# A nanobody against a putative acetyltransferase

The target is a putative acetyltransferase from Termititenax, possibly one domain of the protein.

Target sequence: MHKIITINNCTAGRVEYTIAADELQILDVYVQPEYRRQGLAENALRELFGENPRLNNAYLEVRVSNQAALNLYLKLGFTKTGLRKNYYSTPVEDAVLLRKELTRVV

Starting nanobody, numbered sequentially along the chain: QVQLQESGGGLVQPGGSLRLSCAASGSVSDIRVMGWYRQPPGKQREWVATIFSDGSTYYADSVKGRFAISRDNAKNTVYLQMNDLKPEDTAVYYCNAATHYGDSWGQGTQVTVSS

The two are predicted to dock like this:
């Protein structure tokens, strides 16, 4: 499933996600270079949560080296729930596992 | 690292066509998203088209219906087919590739549309 990130009716990026039962899995977040660092990804994720009020949790994985994405998700109220060694390939890298409870902030 | 090389630019009359190519080399398995951007004379660089790894494509309103982005995965090459070219399409066209570690940009190819 995809949510398109728009600004002034222009396509600025997208969120790729799946929903299984009442759980949201965020697979990828992309913003065009010229629109980065303007809060568009944050706003799109908040809209996605609001559009799906029956969901209990959101989950994602992020490369341990991806501090920008990690900071975004922590700001959105995600918390670290674990580490998955050698989860990524090309190059091999660990993943930080993150969860957000959508019915309350923890 | 990913390196990008654009080709296919040139002079064309209004109403003509060009096909731009962007050949990717290096760590090409890292590429998540590829796209075309352009910088008209005296203006800021603007988005033209994007292709995602699942084959989904998106276009700026100014080029929709005239331009088509496509990919040849065997050649690690992205194309921009530009039809019904107009003087306002005159720009340096840049290829972009997004990876997990940041973006790579090509050096650009000039497209000039004049009578």
């Amino acid at each position: 499933m995809h949510k398109i990130i728009t600004i002034n009716n222009c396509t600025a990026g997208r969120v790729e996600y799946t929903i299984a039962a009442d759980e949201l899995q965020i697979l990828d977040v992309y913003v065009q270079p010229e629109y980065r660092r303007q809060g568009l990804a944050e706003n799109a994720l908040r809209e996605l949560f609001g559009e799906n009020p029956r969901l209990n949790n959101a989950y994602l994985e992020v490369r341990v080296s991806n501090q920008a994405a990690l900071n975004l998700y922590l700001k959105l109220g995600f918390t670290k729930t674990g580490l998955r060694k050698n989860y990524y390939s090309t190059p091999v890298e660990d993943a930080v596992l993150l969860r957000k409870e959508l019915t309350r902030v923890v | 690292q990913v390196q990008l090389q654009e080709s296919g630019g040139g002079l064309v009359q209004p109403g003509g066509s060009l096909r731009l190519s962007c050949a990717a080399s290096g760590s090409v398995s890292d590429i998540r998203v590829m796209g075309w951007y352009r910088q008209p004379p005296g203006k800021q660089r603007e988005w033209v088209a994007t292709i995602f790894s699942d084959g989904s494509t998106y276009y700026a309103d100014s080029v929709k219906g005239r331009f088509a982005i496509s990919r040849d995965n065997a050649k690690n090459t992205v194309y921009l087919q530009m039809n019904d070219l107009k003087p306002e399409d005159t720009a340096v066209y840049y290829c972009n590739a997004a990876t997990h570690y940041g973006d790579s940009w090509g050096q650009g190819t000039q497209v000039t549309v004049s009578s």

All structures and changes in binding described here are computational predictions rather than measurements.

## CDR2 and the flanking loops

Trial 1 introduces F52L, and the binder is predicted to hold the target less avidly. Binder F52, in CDR2, rests against the target's strand residues R14 and Y30, while the leucine variant cannot be placed reliably. A flat aromatic ring probably suits the arginine and tyrosine better than a smaller, branched side chain does. The starting design remains the running best.

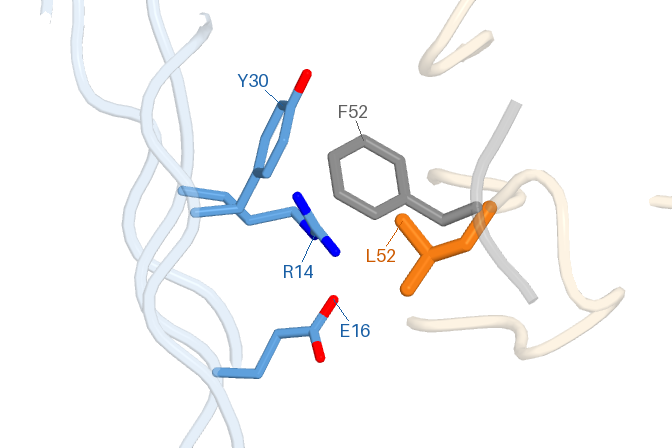
F52L beside target R14, E16 and Y30, with the old side chain gray, the new one orange and target residues blue. In every panel, a dashed line is a polar contact in that particular model; a bond that most other predictions lack is treated as absent in the text.

Trial 2 combines S29Q and N96V, and the predicted outcome is a loss of binding. Binder S29, in CDR1, lies against target T90, and binder N96, in CDR3, grazes target Y30 and P33. The variant has no dependable pose, so the contacts cannot show which substitution is responsible. Neither is kept.

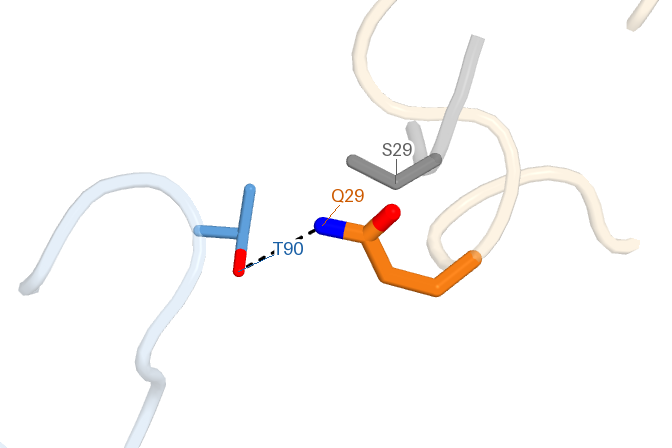
S29Q beside target T90.

Trial 3 pairs F52P with N96W, and modelled affinity declines from the running best. Proline removes the ring that meets target R14 and Y30, while tryptophan adds bulk where the binder had only light contact. Either could explain why no clear binding arrangement emerges, and both are dropped.

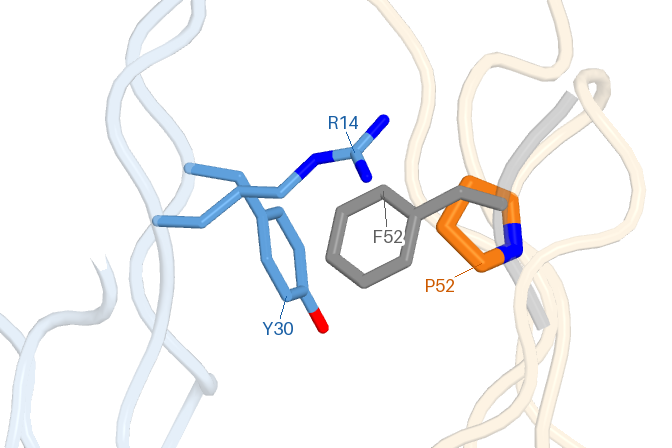
F52P overlaid on the earlier pose, with target R14 and Y30.

Bearing F52I, D54L and D103S in trial 4, the binder is expected to bind less strongly. Besides losing F52, it gives up D54, which hydrogen-bonds to target H2 and forms a salt bridge with target R14, and D103, which pairs with target R36. Neither leucine nor serine can supply the missing charge. The pose becomes uncertain, and the running best stands.

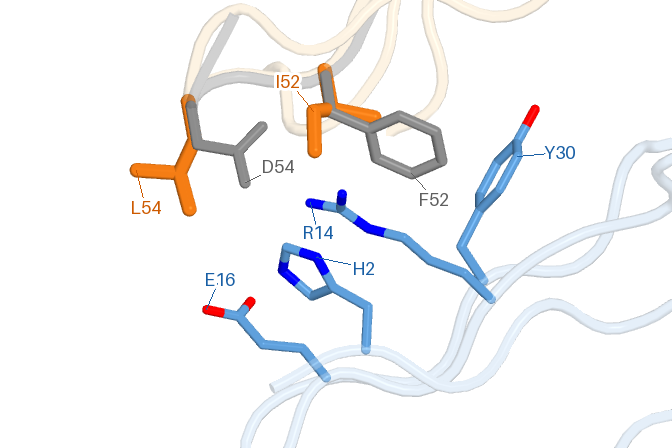
D54L and F52I overlaid on the earlier pose, with target H2, R14, E16 and Y30.

## Around the target's central tyrosine

With A98N in trial 5, the binder may well bind more avidly, according to the prediction. This CDR3 position packs against target Y30 both before and after. Asparagine is larger and more polar than alanine and may fill the space beside the ring better, although no new hydrogen bond appears. A98N enters the running best.

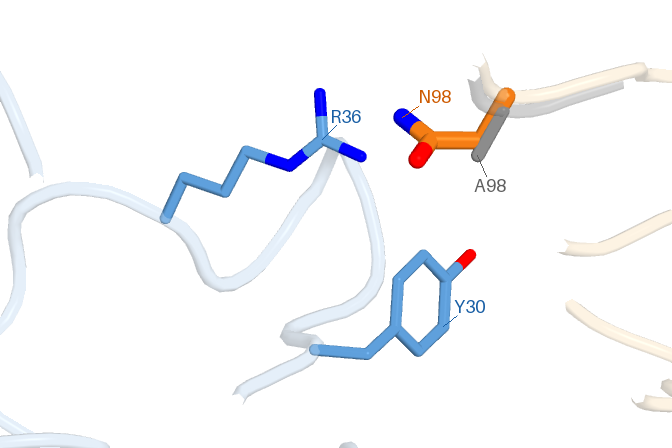
A98N beside target Y30 and R36.

The computed outcome of trial 6, with F52R, H100F and D103H, is a large loss. Arginine at binder position 52 would bring positive charge toward target R14, and histidine at 103 removes the acidic partner of target R36. Binder H100, which had leaned on target R63, changes too. With no trustworthy pose, these effects cannot be separated, and all are discarded.

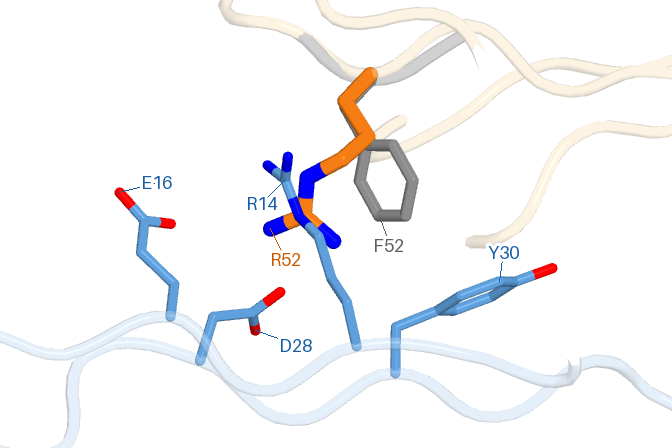
F52R overlaid on the earlier pose, with target R14, E16, D28 and Y30.

## The charged and peripheral positions of CDR1 and CDR2

Trial 7 makes R32G, D54E and N96M, and predicted affinity falls far below the running best. Binder R32 forms a salt bridge with target D28 and a hydrogen bond to the backbone of target V29, both beyond the reach of glycine. Binder D54 already sits near the like charge of target E16, which a longer acid might approach more closely. The contribution of N96M, beside target P33, is unknown. The variant lacks a settled pose and is set aside.

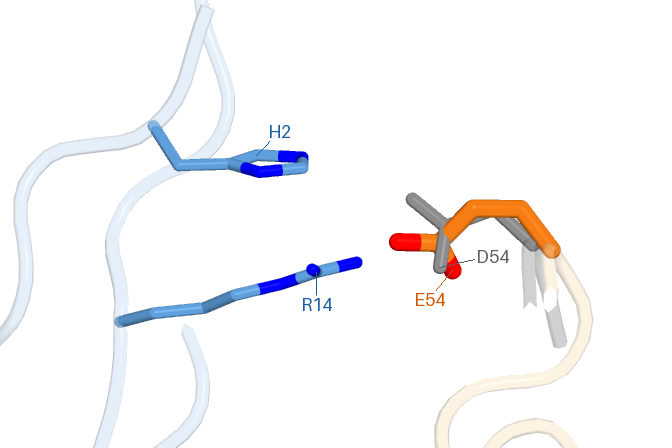
D54E overlaid on the earlier pose, with target H2 and R14.

Bearing D30Y in trial 8, the binder is predicted to bind more strongly. The CDR1 aspartate only brushes target T90 and P91, whereas the tyrosine packs against this loop. Aromatic rings often sit well on proline, so the gain may come from added packing, from removing a charge beside uncharged residues, or from both. D30Y is carried forward.

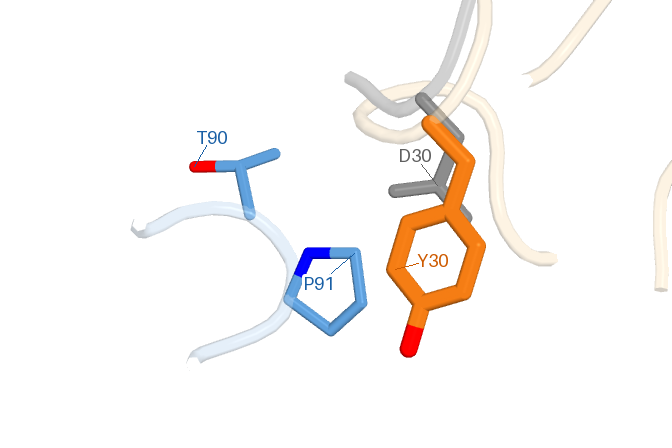
D30Y beside target T90 and P91.

With R32F and D54G in trial 9, the binder is expected to bind far less avidly. The substitutions remove the salt bridges to target D28 and R14 together, and the model finds no convincing pose. Phenylalanine retains bulk at position 32 but offers neither charge nor a side-chain hydrogen-bond donor. The running best is unchanged.

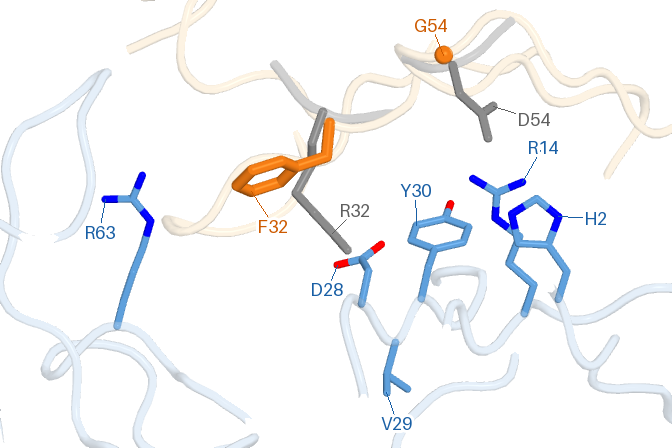
R32F and D54G overlaid on the earlier pose, with target H2, R14, D28, V29, Y30 and R63.

In trial 10, the predicted outcome of F52Y is a large loss. Tyrosine keeps the ring that meets target R14 and Y30 and adds only a hydroxyl, yet the variant cannot be positioned with confidence. Aromatic character alone is therefore insufficient. Together with F52L, this suggests a closely fitted site that may have no room or partner for the hydroxyl. F52 stays.

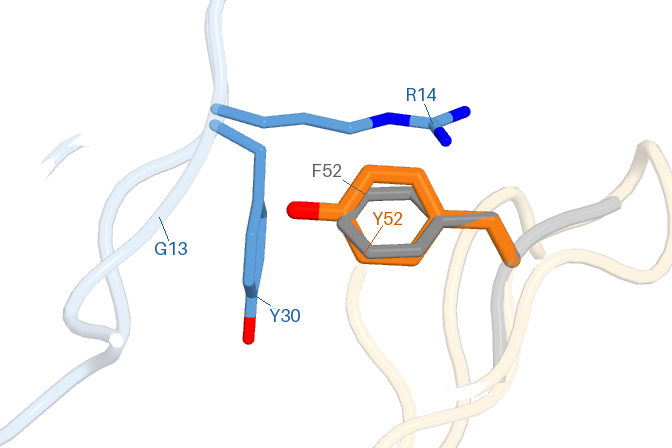
F52Y overlaid on the earlier pose, with target G13, R14 and Y30.

## CDR3 and the margins of CDR1 and CDR2

Trial 11 combines Y30D, N98A and D103E, and modelled affinity drops sharply from the running best. The reversions undo both earlier gains, leaving the starting sequence with glutamate at position 103. The starting design had a defined pose and this variant does not, which hints that the salt bridge to target R36 depends on side-chain length as well as charge. None is retained.

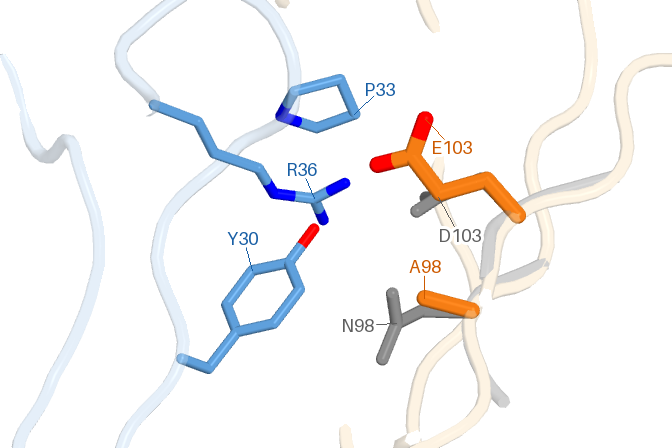
D103E and N98A overlaid on the earlier pose, with target Y30, P33 and R36.

Bearing M34T, S53R and S56M in trial 12, the binder is computed to bind more strongly. Binder positions 34 and 53 make no consistent contact with the target before or after. At position 56, a serine hydrogen bond to target R14 gives way to a glancing methionine contact with target H2 and R14. These contacts do not explain the gain, and no single substitution can be credited. All three join the running best.

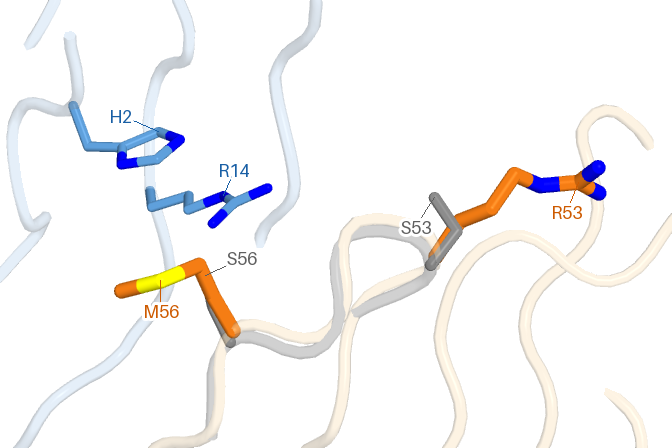
S56M and S53R with target H2 and R14.

With Y30D and N98S in trial 13, the binder may well bind less avidly, as modelled. The aspartate merely skims target T90 and P91, where the tyrosine had packed. Serine likewise only brushes target Y30 and R36, loosening the contact that asparagine made with the ring. Poorer filling of either site could account for the decline, and neither substitution is kept.

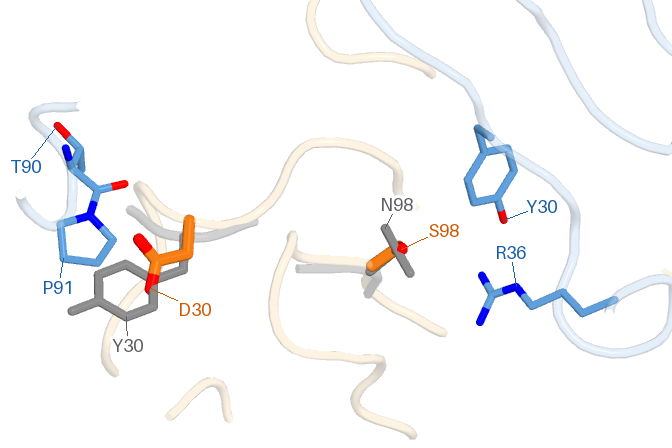
Y30D and N98S with target Y30, R36, T90 and P91.

The predicted outcome of trial 14, with S29D, R32G and Y101F, is a large loss. Glycine again removes the links to target D28 and V29, and aspartate places a charge beside target T90. Binder Y101 packs against target P91 and hydrogen-bonds to target E93, a bond phenylalanine cannot make. No reliable pose results. Every variant lacking R32 has fared very poorly, though each also carries other substitutions. The running best holds.

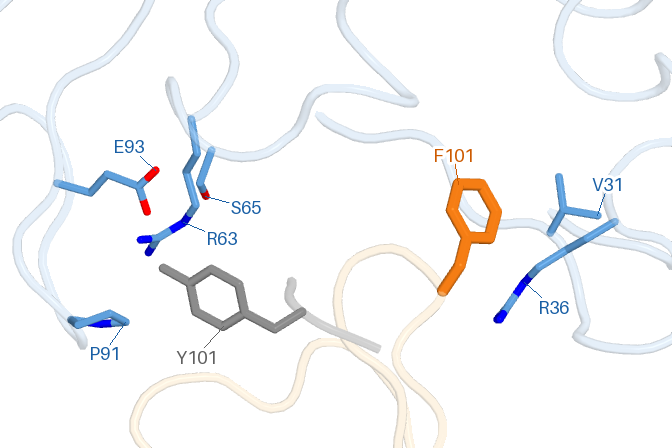
Y101F overlaid on the earlier pose, with target V31, R36, R63, S65, P91 and E93.

Trial 15 pairs Y30S with Y58L, and predicted affinity improves over the running best. Serine gives up most of the contact with the target's T90–P91 loop. Leucine keeps the packing against target I4 but loses the tyrosine's packing and hydrogen bond with target R14. Meanwhile, binder M56 settles against target H2 and R14, perhaps because its smaller neighbour leaves more room. The gain cannot be assigned to either substitution, but a ring at binder position 30 appears dispensable in this setting. Both are carried forward.

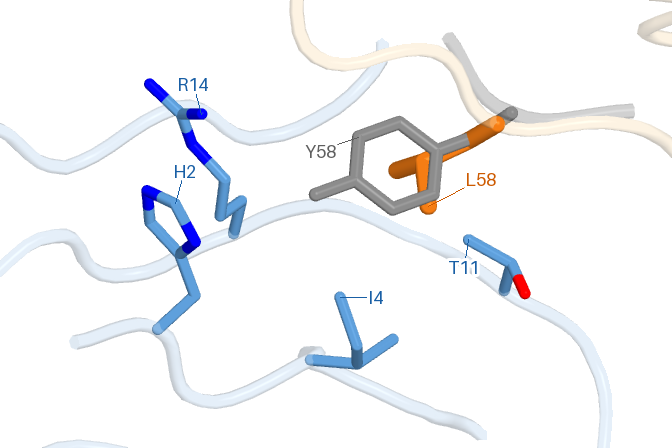
Y58L with target H2, I4, T11 and R14.

Bearing S29N in trial 16, the binder is predicted to bind with about the same strength. Serine and asparagine both rest against target T90, so this position seems to accept a slightly larger polar group without benefit. S29 is retained.

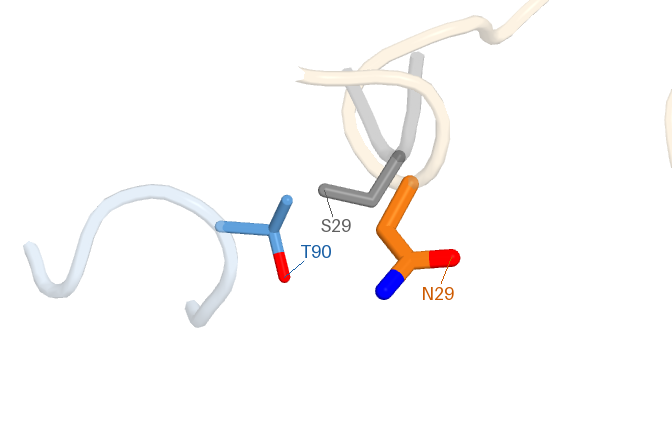
S29N beside target T90.

## What the target favors

The overall best design comes from trial 15 and differs from the start by D30S, M34T, S53R, S56M, Y58L and A98N. It is predicted to bind far better than the starting nanobody, with moderate confidence in the modelled interface.

Final sequence: QVQLQESGGGLVQPGGSLRLSCAASGSVSSIRVTGWYRQPPGKQREWVATIFRDGMTLYADSVKGRFAISRDNAKNTVYLQMNDLKPEDTAVYYCNANTHYGDSWGQGTQVTVSS

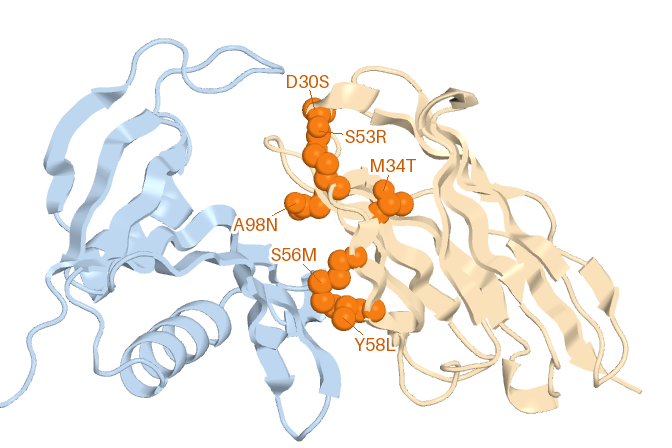
The whole final complex, with the target pale blue, the binder pale orange and side chains that differ from the start as orange spheres.

The predictions favor close packing around target Y30, supplied by binder V33, F52 and N98. Position 52 appears particularly selective for phenylalanine, since both leucine and tyrosine lower predicted affinity on their own. At position 98, asparagine is preferred to alanine.

They also favor complementary charges around this patch: binder R32 for target D28, D54 for target R14, and D103 for target R36. Every variant altering these positions is predicted to bind less well, although the evidence comes from combined substitutions.

At the margins, the favored design places nonpolar M56 against target H2 and R14, and L58 against target I4. Framework W47 covers target T11 and Q32, and W105 meets target P33. A small polar residue at position 29 suits target T90, while binder H100 and Y101 rest against target P91, with H100 also contacting target R63.

The predictions argue against replacing F52, removing the salt bridges or returning to aspartate at binder position 30. They also counsel caution with seemingly conservative substitutions, since even an added hydroxyl can be costly in the model.